Researcher: The site on this anti-sigma factor antagonist from Thermanaerovibrio mixes greasy leucine and isoleucine side chains with charged and polar ones. How does a nanobody cover the first kind while accommodating the second?

The target sequence is MGYNITTEGQKATVAVRGHLYVEDVADMKARIFDEIANGVVNFQFDLTDLNYIDSAGLGLLISIQKRVIPLGGRVTVTGAQGLVLEIFELTRLDRVFFPR

The starting nanobody is QVQLVESGGGSVQAGGSLRLSCAASGYTSSIFAMAWFRQAPGKGDERVAVIIRQGGITNYADSVKGRFTISQDNAKNTVYLQMNSLKPEDTALYYCASKSSSQSYDQFDNWGQGTQVTVSS

A model of the two together, with the target as the first chain:
């Protein structure tokens, strides 16, 4: 698993590669919550290169959303494909996180 | 090809519980997700619950959330639906379906024949 956070103003883009499992979530959550503390409220997760996600990975996105909505922000997800896309659609989380 | 056989249906009083089973056989390695559907008299099909084989991710229809639980035993290629606090409105033909991984996110490939659940008031 690898990830990259690029911030500009109140927006951050989080690109995630490989897999997003329970063992990956704690570090990423800590970094993202630090960004929220520094004024970032909009998070775009680019999952183009993500092959697998488990319930802890989905839970991370939900946790960030719950934190930023009161601040006027949101989480969006782009680039989900293959099994990751099917997981978002079967759980109806595409309706929560996908643009438009 | 995958074959699906449901069992565990029957009649129960309102407030009661039932546990449905769906045994999969054949080319079960192709299964990405399994789901329970129901069809009540005069109504369309409703997807009640889904479980994704990898990671055990689940989703439920609002009508059953908190009362029904989908689970799996991958060693037996079987999924279960535990139905608690049953209501007369839960009366339906319950059938399971399986889905292989694909680009078509809402198409289940294989369907069982179903097992009847009847909840009397």
């Amino acid at each position: 698993m690898g990830y990259n956070i690029t911030t500009e103003g109140q927006k951050a883009t989080v690109a995630v590669r490989g897999h997003l499992y329970v063992e990956d979530v704690a570090d990423m959550k800590a970094r993202i919550f630090d960004e929220i503390a520094n004024g970032v409220v909009n998070f775009q997760f680019d999952l183009t290169d993500l092959n697998y996600i488990d319930s802890a990975g989905l839970g991370l996105l939900i946790s960030i959303q719950k934190r930023v909505i009161p601040l006027g922000g949101r989480v969006t997800v782009t680039g989900a494909q293959g099994l990751v896309l099917e997981i978002f659609e079967l759980t109806r989380l595409d309706r929560v996180f996908f643009p438009r | 090809q995958v074959q699906l056989v449901e069992s565990g249906g029957g009649s129960v009083q309102a407030g009661g519980s039932l546990r449905l089973s769906c045994a999969a056989s054949g080319y079960t390695s192709s299964i990405f997700a399994m789901a329970w559907f129901r069809q009540a008299p005069g109504k369309g099909d409703e997807r009640v619950a889904v479980i994704i084989r990898q990671g055990g991710i689940t989703n439920y229809a609002d009508s059953v959330k908190g009362r029904f639980t989908i689970s799996q035993d991958n060693a037996k290629n079987t999924v279960y639906l535990q139905m608690n606090s049953l209501k007369p409105e839960d009366t339906a033909l319950y059938y399971c379906a399986s889905k292989s991984s694909s680009q078509s996110y809402d198409q289940f490939d294989n369907w069982g024949q179903g097992t009847q659940v009847t909840v009397s008031s």

Modeller: Every structure and binding effect here is computed, not measured. Numbering runs sequentially along each chain, without an antibody scheme. At the start, the binder's F32, I52 and F108 gather around the target's helical L90, while the binder's K99 pairs with target E86.

Researcher: Each substitution is in the binder and is compared with the incumbent, the best design so far. What about F32L in CDR1 with I57R in CDR2?

Modeller: Predicted binding is much weaker, and no reliable pose emerges. F32 originally covers target L83, E86, I87 and L90, while I57 rests on target D54, S55 and L58. Shrinking the ring or bringing charge near a leucine could each be responsible.

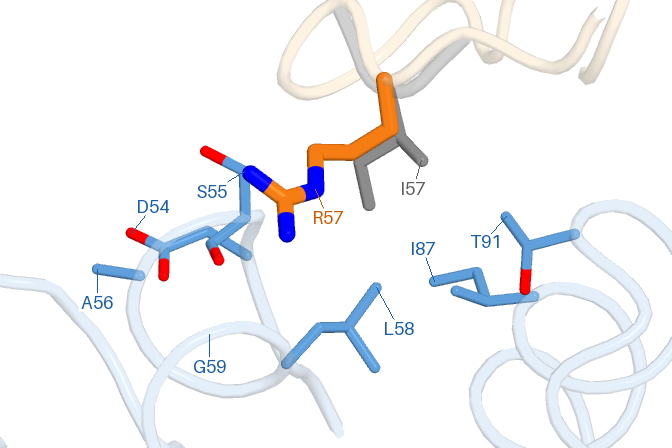
I57R, overlaid on the earlier pose near target D54, S55 and L58, with the old side chain gray, the new one orange and target residues blue. These views use one predicted model apiece and draw its polar contacts as dashes; the discussion ignores those that don't recur across predictions.

Researcher: And V50D in CDR2?

Modeller: It is computed to be highly unfavorable, leaving the docking uncertain. V50 only grazes target L90, but aspartate there probably strands a charge in greasy surroundings.

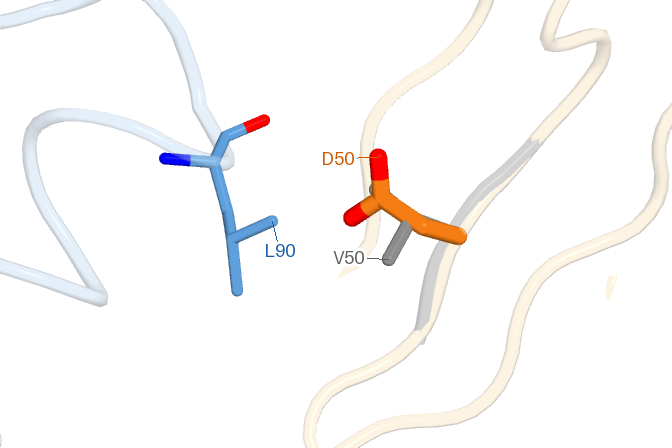
V50D, overlaid on the earlier pose beside target L90.

Researcher: What of N59H in CDR2 with S102M in CDR3?

Modeller: Predicted binding is about unchanged, so the incumbent stays. H59 keeps asparagine's hydrogen bond to the backbone of target T91 and adds packing on R92. M102 loses the bond from serine's backbone to target E86. A gain and a loss may cancel, or both may be minor.

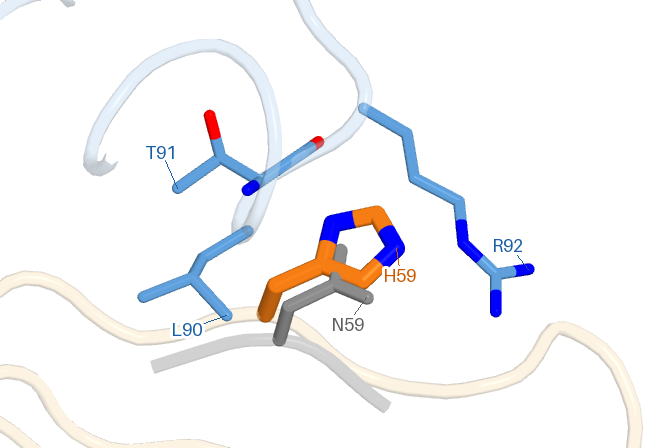
N59H with target L90, T91 and R92.

Researcher: Suppose I52M in CDR2 comes with Y105F in CDR3.

Modeller: That variant is far inferior by the score and has no trustworthy pose. In the incumbent, I52 nestles against target I87 and L90, and Y105 lies on target E89. Flexible methionine may fit less snugly, but its effect cannot be separated from the lost tyrosine hydroxyl.

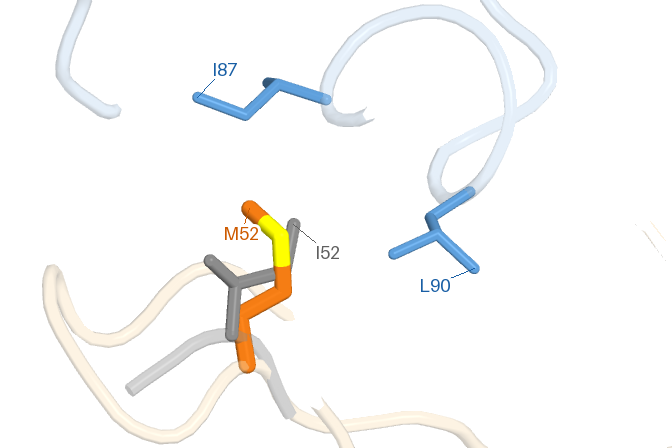
I52M with target I87 and L90.

Researcher: How does Y105K fare alone?

Modeller: It is computed to be favorable and becomes the incumbent. Tyrosine's packing on target E89 disappears and lysine finds no lasting partner, so contacts do not explain the gain. A positive charge may suit the nearby acidic surface.

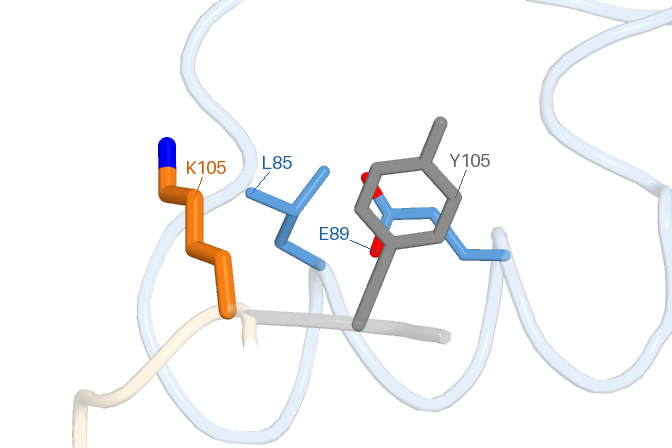
Y105K with target L85 and E89.

Researcher: What happens with I52Q?

Modeller: This is expected to be a much weaker binder, with no dependable placement. A polar amide replaces the hydrocarbon against target I87 and L90, which suggests that this spot needs a nonpolar partner.

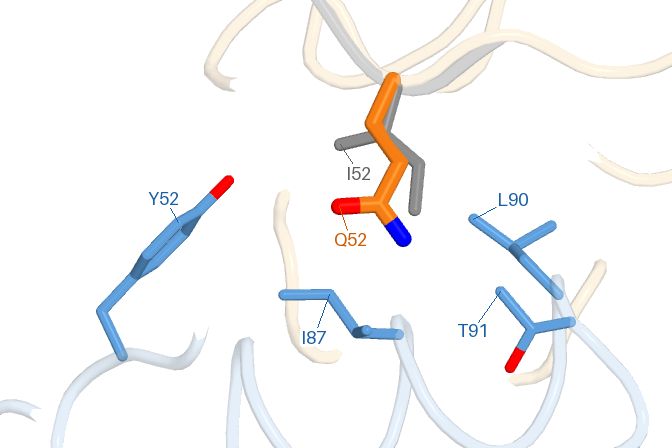
I52Q, overlaid on the earlier pose among target Y52, I87, L90 and T91.

Researcher: And A33F in CDR1?

Modeller: Predicted binding is far weaker, and the complex is left unresolved. Alanine just brushes target L90, and there is probably no room for a ring, however well its chemistry matches leucine.

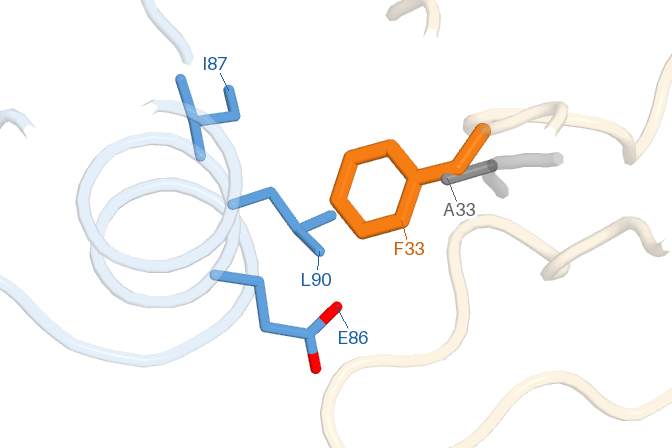
A33F with target E86, I87 and L90.

Researcher: What does S101T do in CDR3?

Modeller: It is roughly level by the score and is not kept. Serine's faint touch on target L83 gives way to no persistent contact, so the added methyl apparently finds nothing useful.

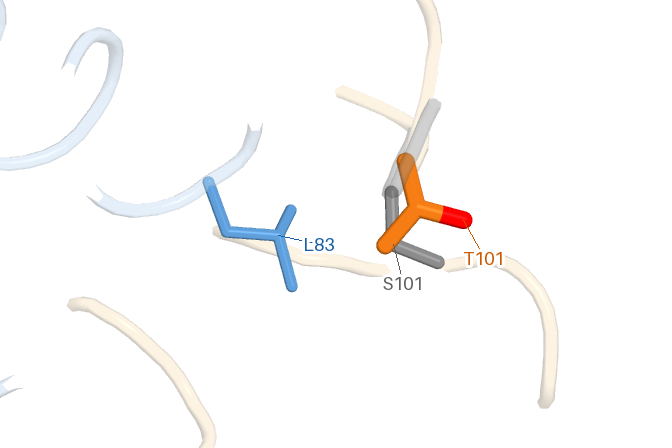
S101T with target L83.

Researcher: Take I52L together with K99P in CDR3.

Modeller: The pair is computed to be strongly unfavorable, without a credible pose. Leucine moves the branch point that isoleucine presents to target I87 and L90. Proline removes the salt bridge to target E86 and constrains the backbone. Either could account for it.

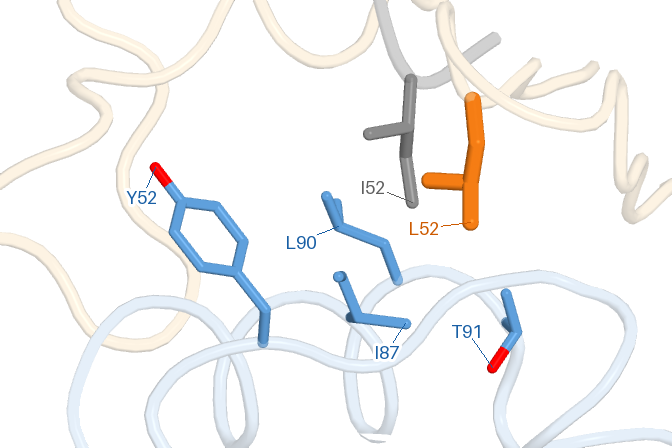
I52L with target Y52, I87, L90 and T91.

Researcher: What about Q54K in CDR2 with S101P?

Modeller: Predicted binding is much stronger, and both join Y105K in the incumbent. Like glutamine, K54 lies against target Y52 and hydrogen-bonds to it through its own backbone. P101 packs on target L83, which serine hardly reached. Elsewhere, binder F32 gains target Y52, and binder G55 forms hydrogen bonds with target S55, including backbone to backbone. The loops seem to seat better, though neither substitution can be credited alone.

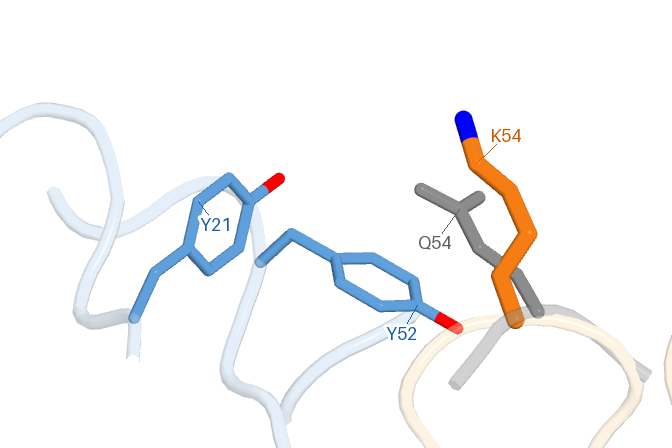
Q54K with target Y21 and Y52.

Researcher: How about F32M?

Modeller: It is far inferior by the score. Methionine retains target L83, E86 and L90 but loses Y52 and I87, and binder G55 lets go of target S55. The broad ring seems to span the patch in a way that a slim chain cannot.

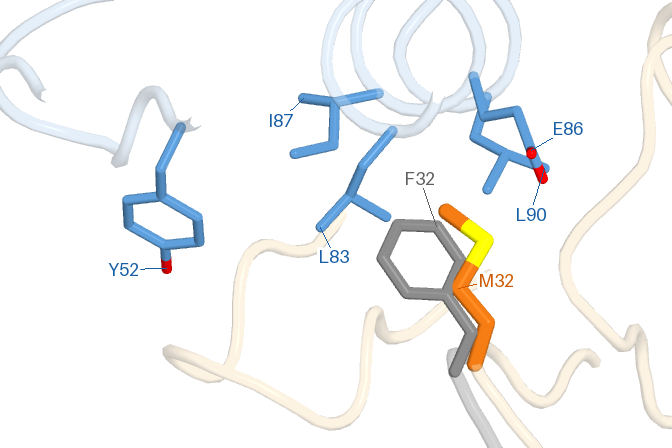
F32M with target Y52, L83, E86, I87 and L90.

Researcher: And Q103E in CDR3?

Modeller: The change is computed to be about neutral and is left behind. Glutamine only skims target E86, and glutamate holds no contact, presumably keeping its charge in solvent.

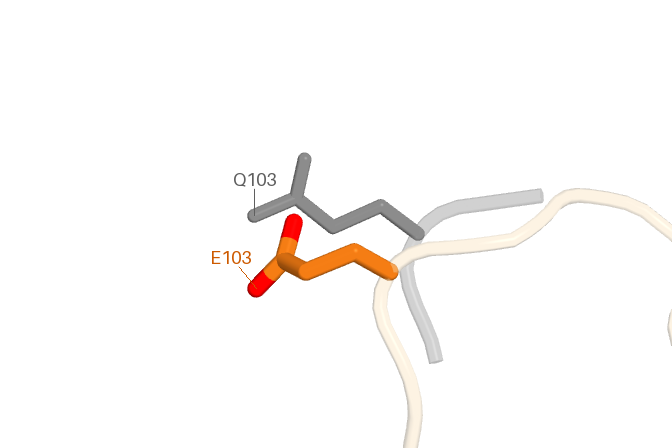
Q103E, with no target residue close enough to be drawn.

Researcher: What is the effect of K54R?

Modeller: The variant is expected to be a far weaker binder. Arginine preserves the charge, the packing on target Y52 and the backbone hydrogen bond to it, yet binder G55 loses its bonds to target S55. The bulkier tip may nudge the loop out of position.

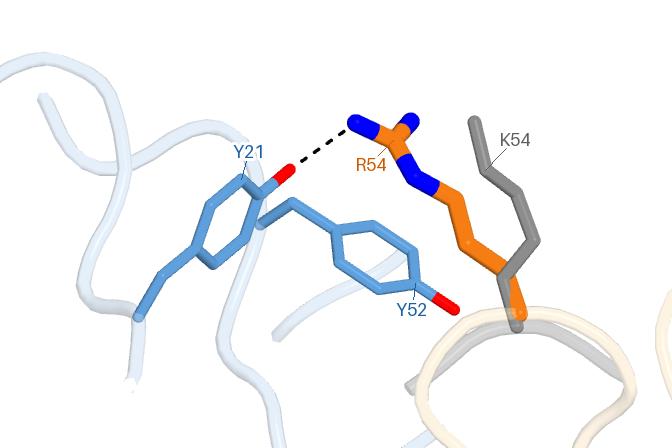
K54R with target Y21 and Y52.

Researcher: And N59W?

Modeller: This one is superior by the score and takes over as incumbent. Tryptophan gives up the hydrogen bond to the backbone of target T91 but packs on both T91 and R92. Histidine also reached R92, in a paired variant without net gain, so the larger ring's coverage may be what counts.

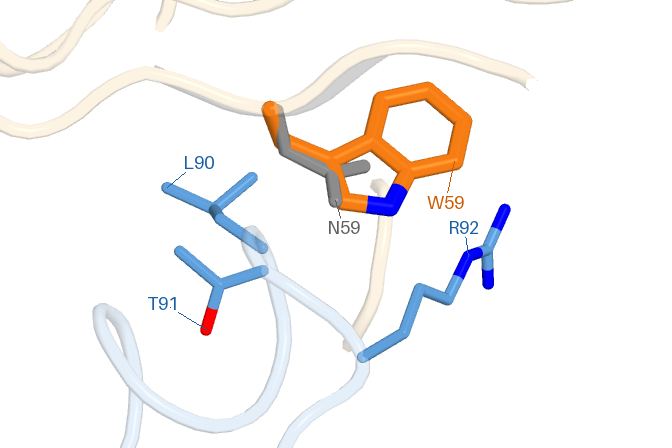
N59W with target L90, T91 and R92.

Researcher: What about G56V in CDR2?

Modeller: Predicted binding is weaker by a wide margin. Valine, like glycine, scarcely meets target S55, but neighboring binder G55 loses its hydrogen bonds to that serine. The turn may need a backbone shape that branched valine resists.

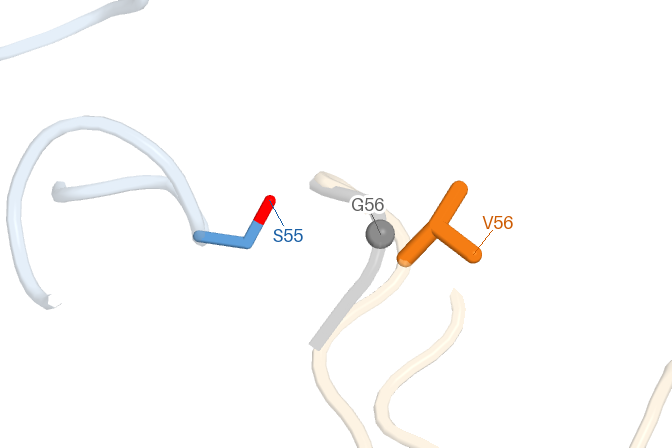
G56V with target S55.

Researcher: How do G55L and I57T do together?

Modeller: They are computed to be very unfavorable, and no convincing pose remains. In the incumbent, G55 bonds to target S55, and I57 contacts target D54, S55, L58 and I87. Leucine could crowd the backbone's approach, while threonine offers less nonpolar surface; their shares are unknown.

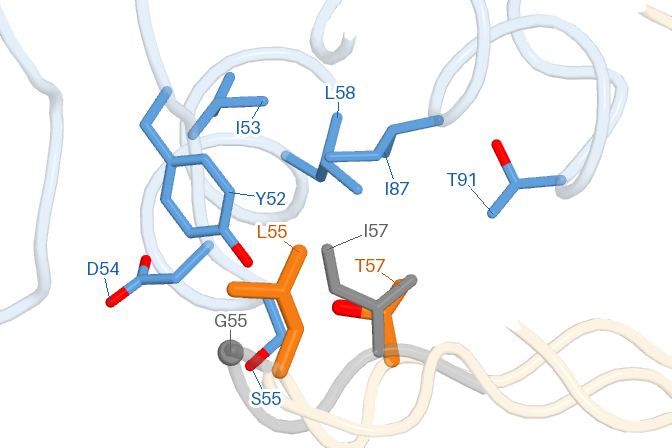
G55L and I57T with target Y52, D54, S55, L58 and I87.

Researcher: And S102D?

Modeller: Predicted binding is much weaker, with no settled pose. Serine's backbone hydrogen-bonds to target E86, and aspartate would put a like charge close by. Repulsion is a likelier cause than losing that bond, since the earlier variant containing S102M lost it at no net cost.

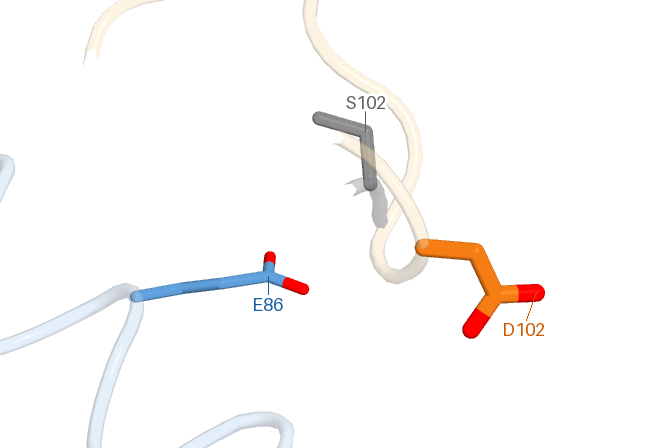
S102D with target E86.

Researcher: Which design is best overall?

Modeller: The one carrying Q54K, N59W, S101P and Y105K. It is expected to be a much stronger binder than the start, and its interface is modelled with confidence. Here binder K105 does pack on target E89 and forms a salt bridge with D94, while binder D106 pairs with target R92.

Its sequence is QVQLVESGGGSVQAGGSLRLSCAASGYTSSIFAMAWFRQAPGKGDERVAVIIRKGGITWYADSVKGRFTISQDNAKNTVYLQMNSLKPEDTALYYCASKSPSQSKDQFDNWGQGTQVTVSS

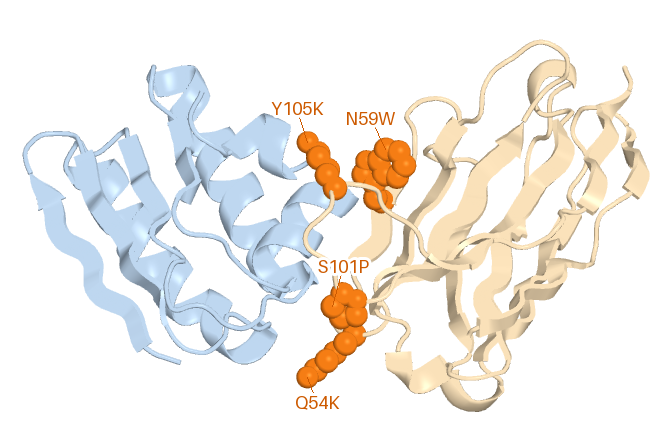
The final complex, with the target pale blue, the binder pale orange and side chains that differ from the start as orange spheres.

Researcher: So what does this target want from a binder?

Modeller: The predictions favor close nonpolar cover over target L83, I87 and L90, supplied by the binder's aromatic F32, branched I52, P101 and F108, with I57 extending toward target L58. They favor a broad ring at binder position 59 against target T91 and R92, and lysines at binder positions 99 and 105 facing target E86, E89 and D94.

In CDR2, they favor K54 followed by the two glycines, an arrangement that lets the backbone bond to target S55. Every variant that lost those bonds has much weaker predicted binding, even when the substitution lay elsewhere.

On the binder, the predictions argue against acid at 50 or 102, a polar amide at 52, bulk at 33 or 56, methionine at 32 and arginine at 54. Position 103 appears more forgiving.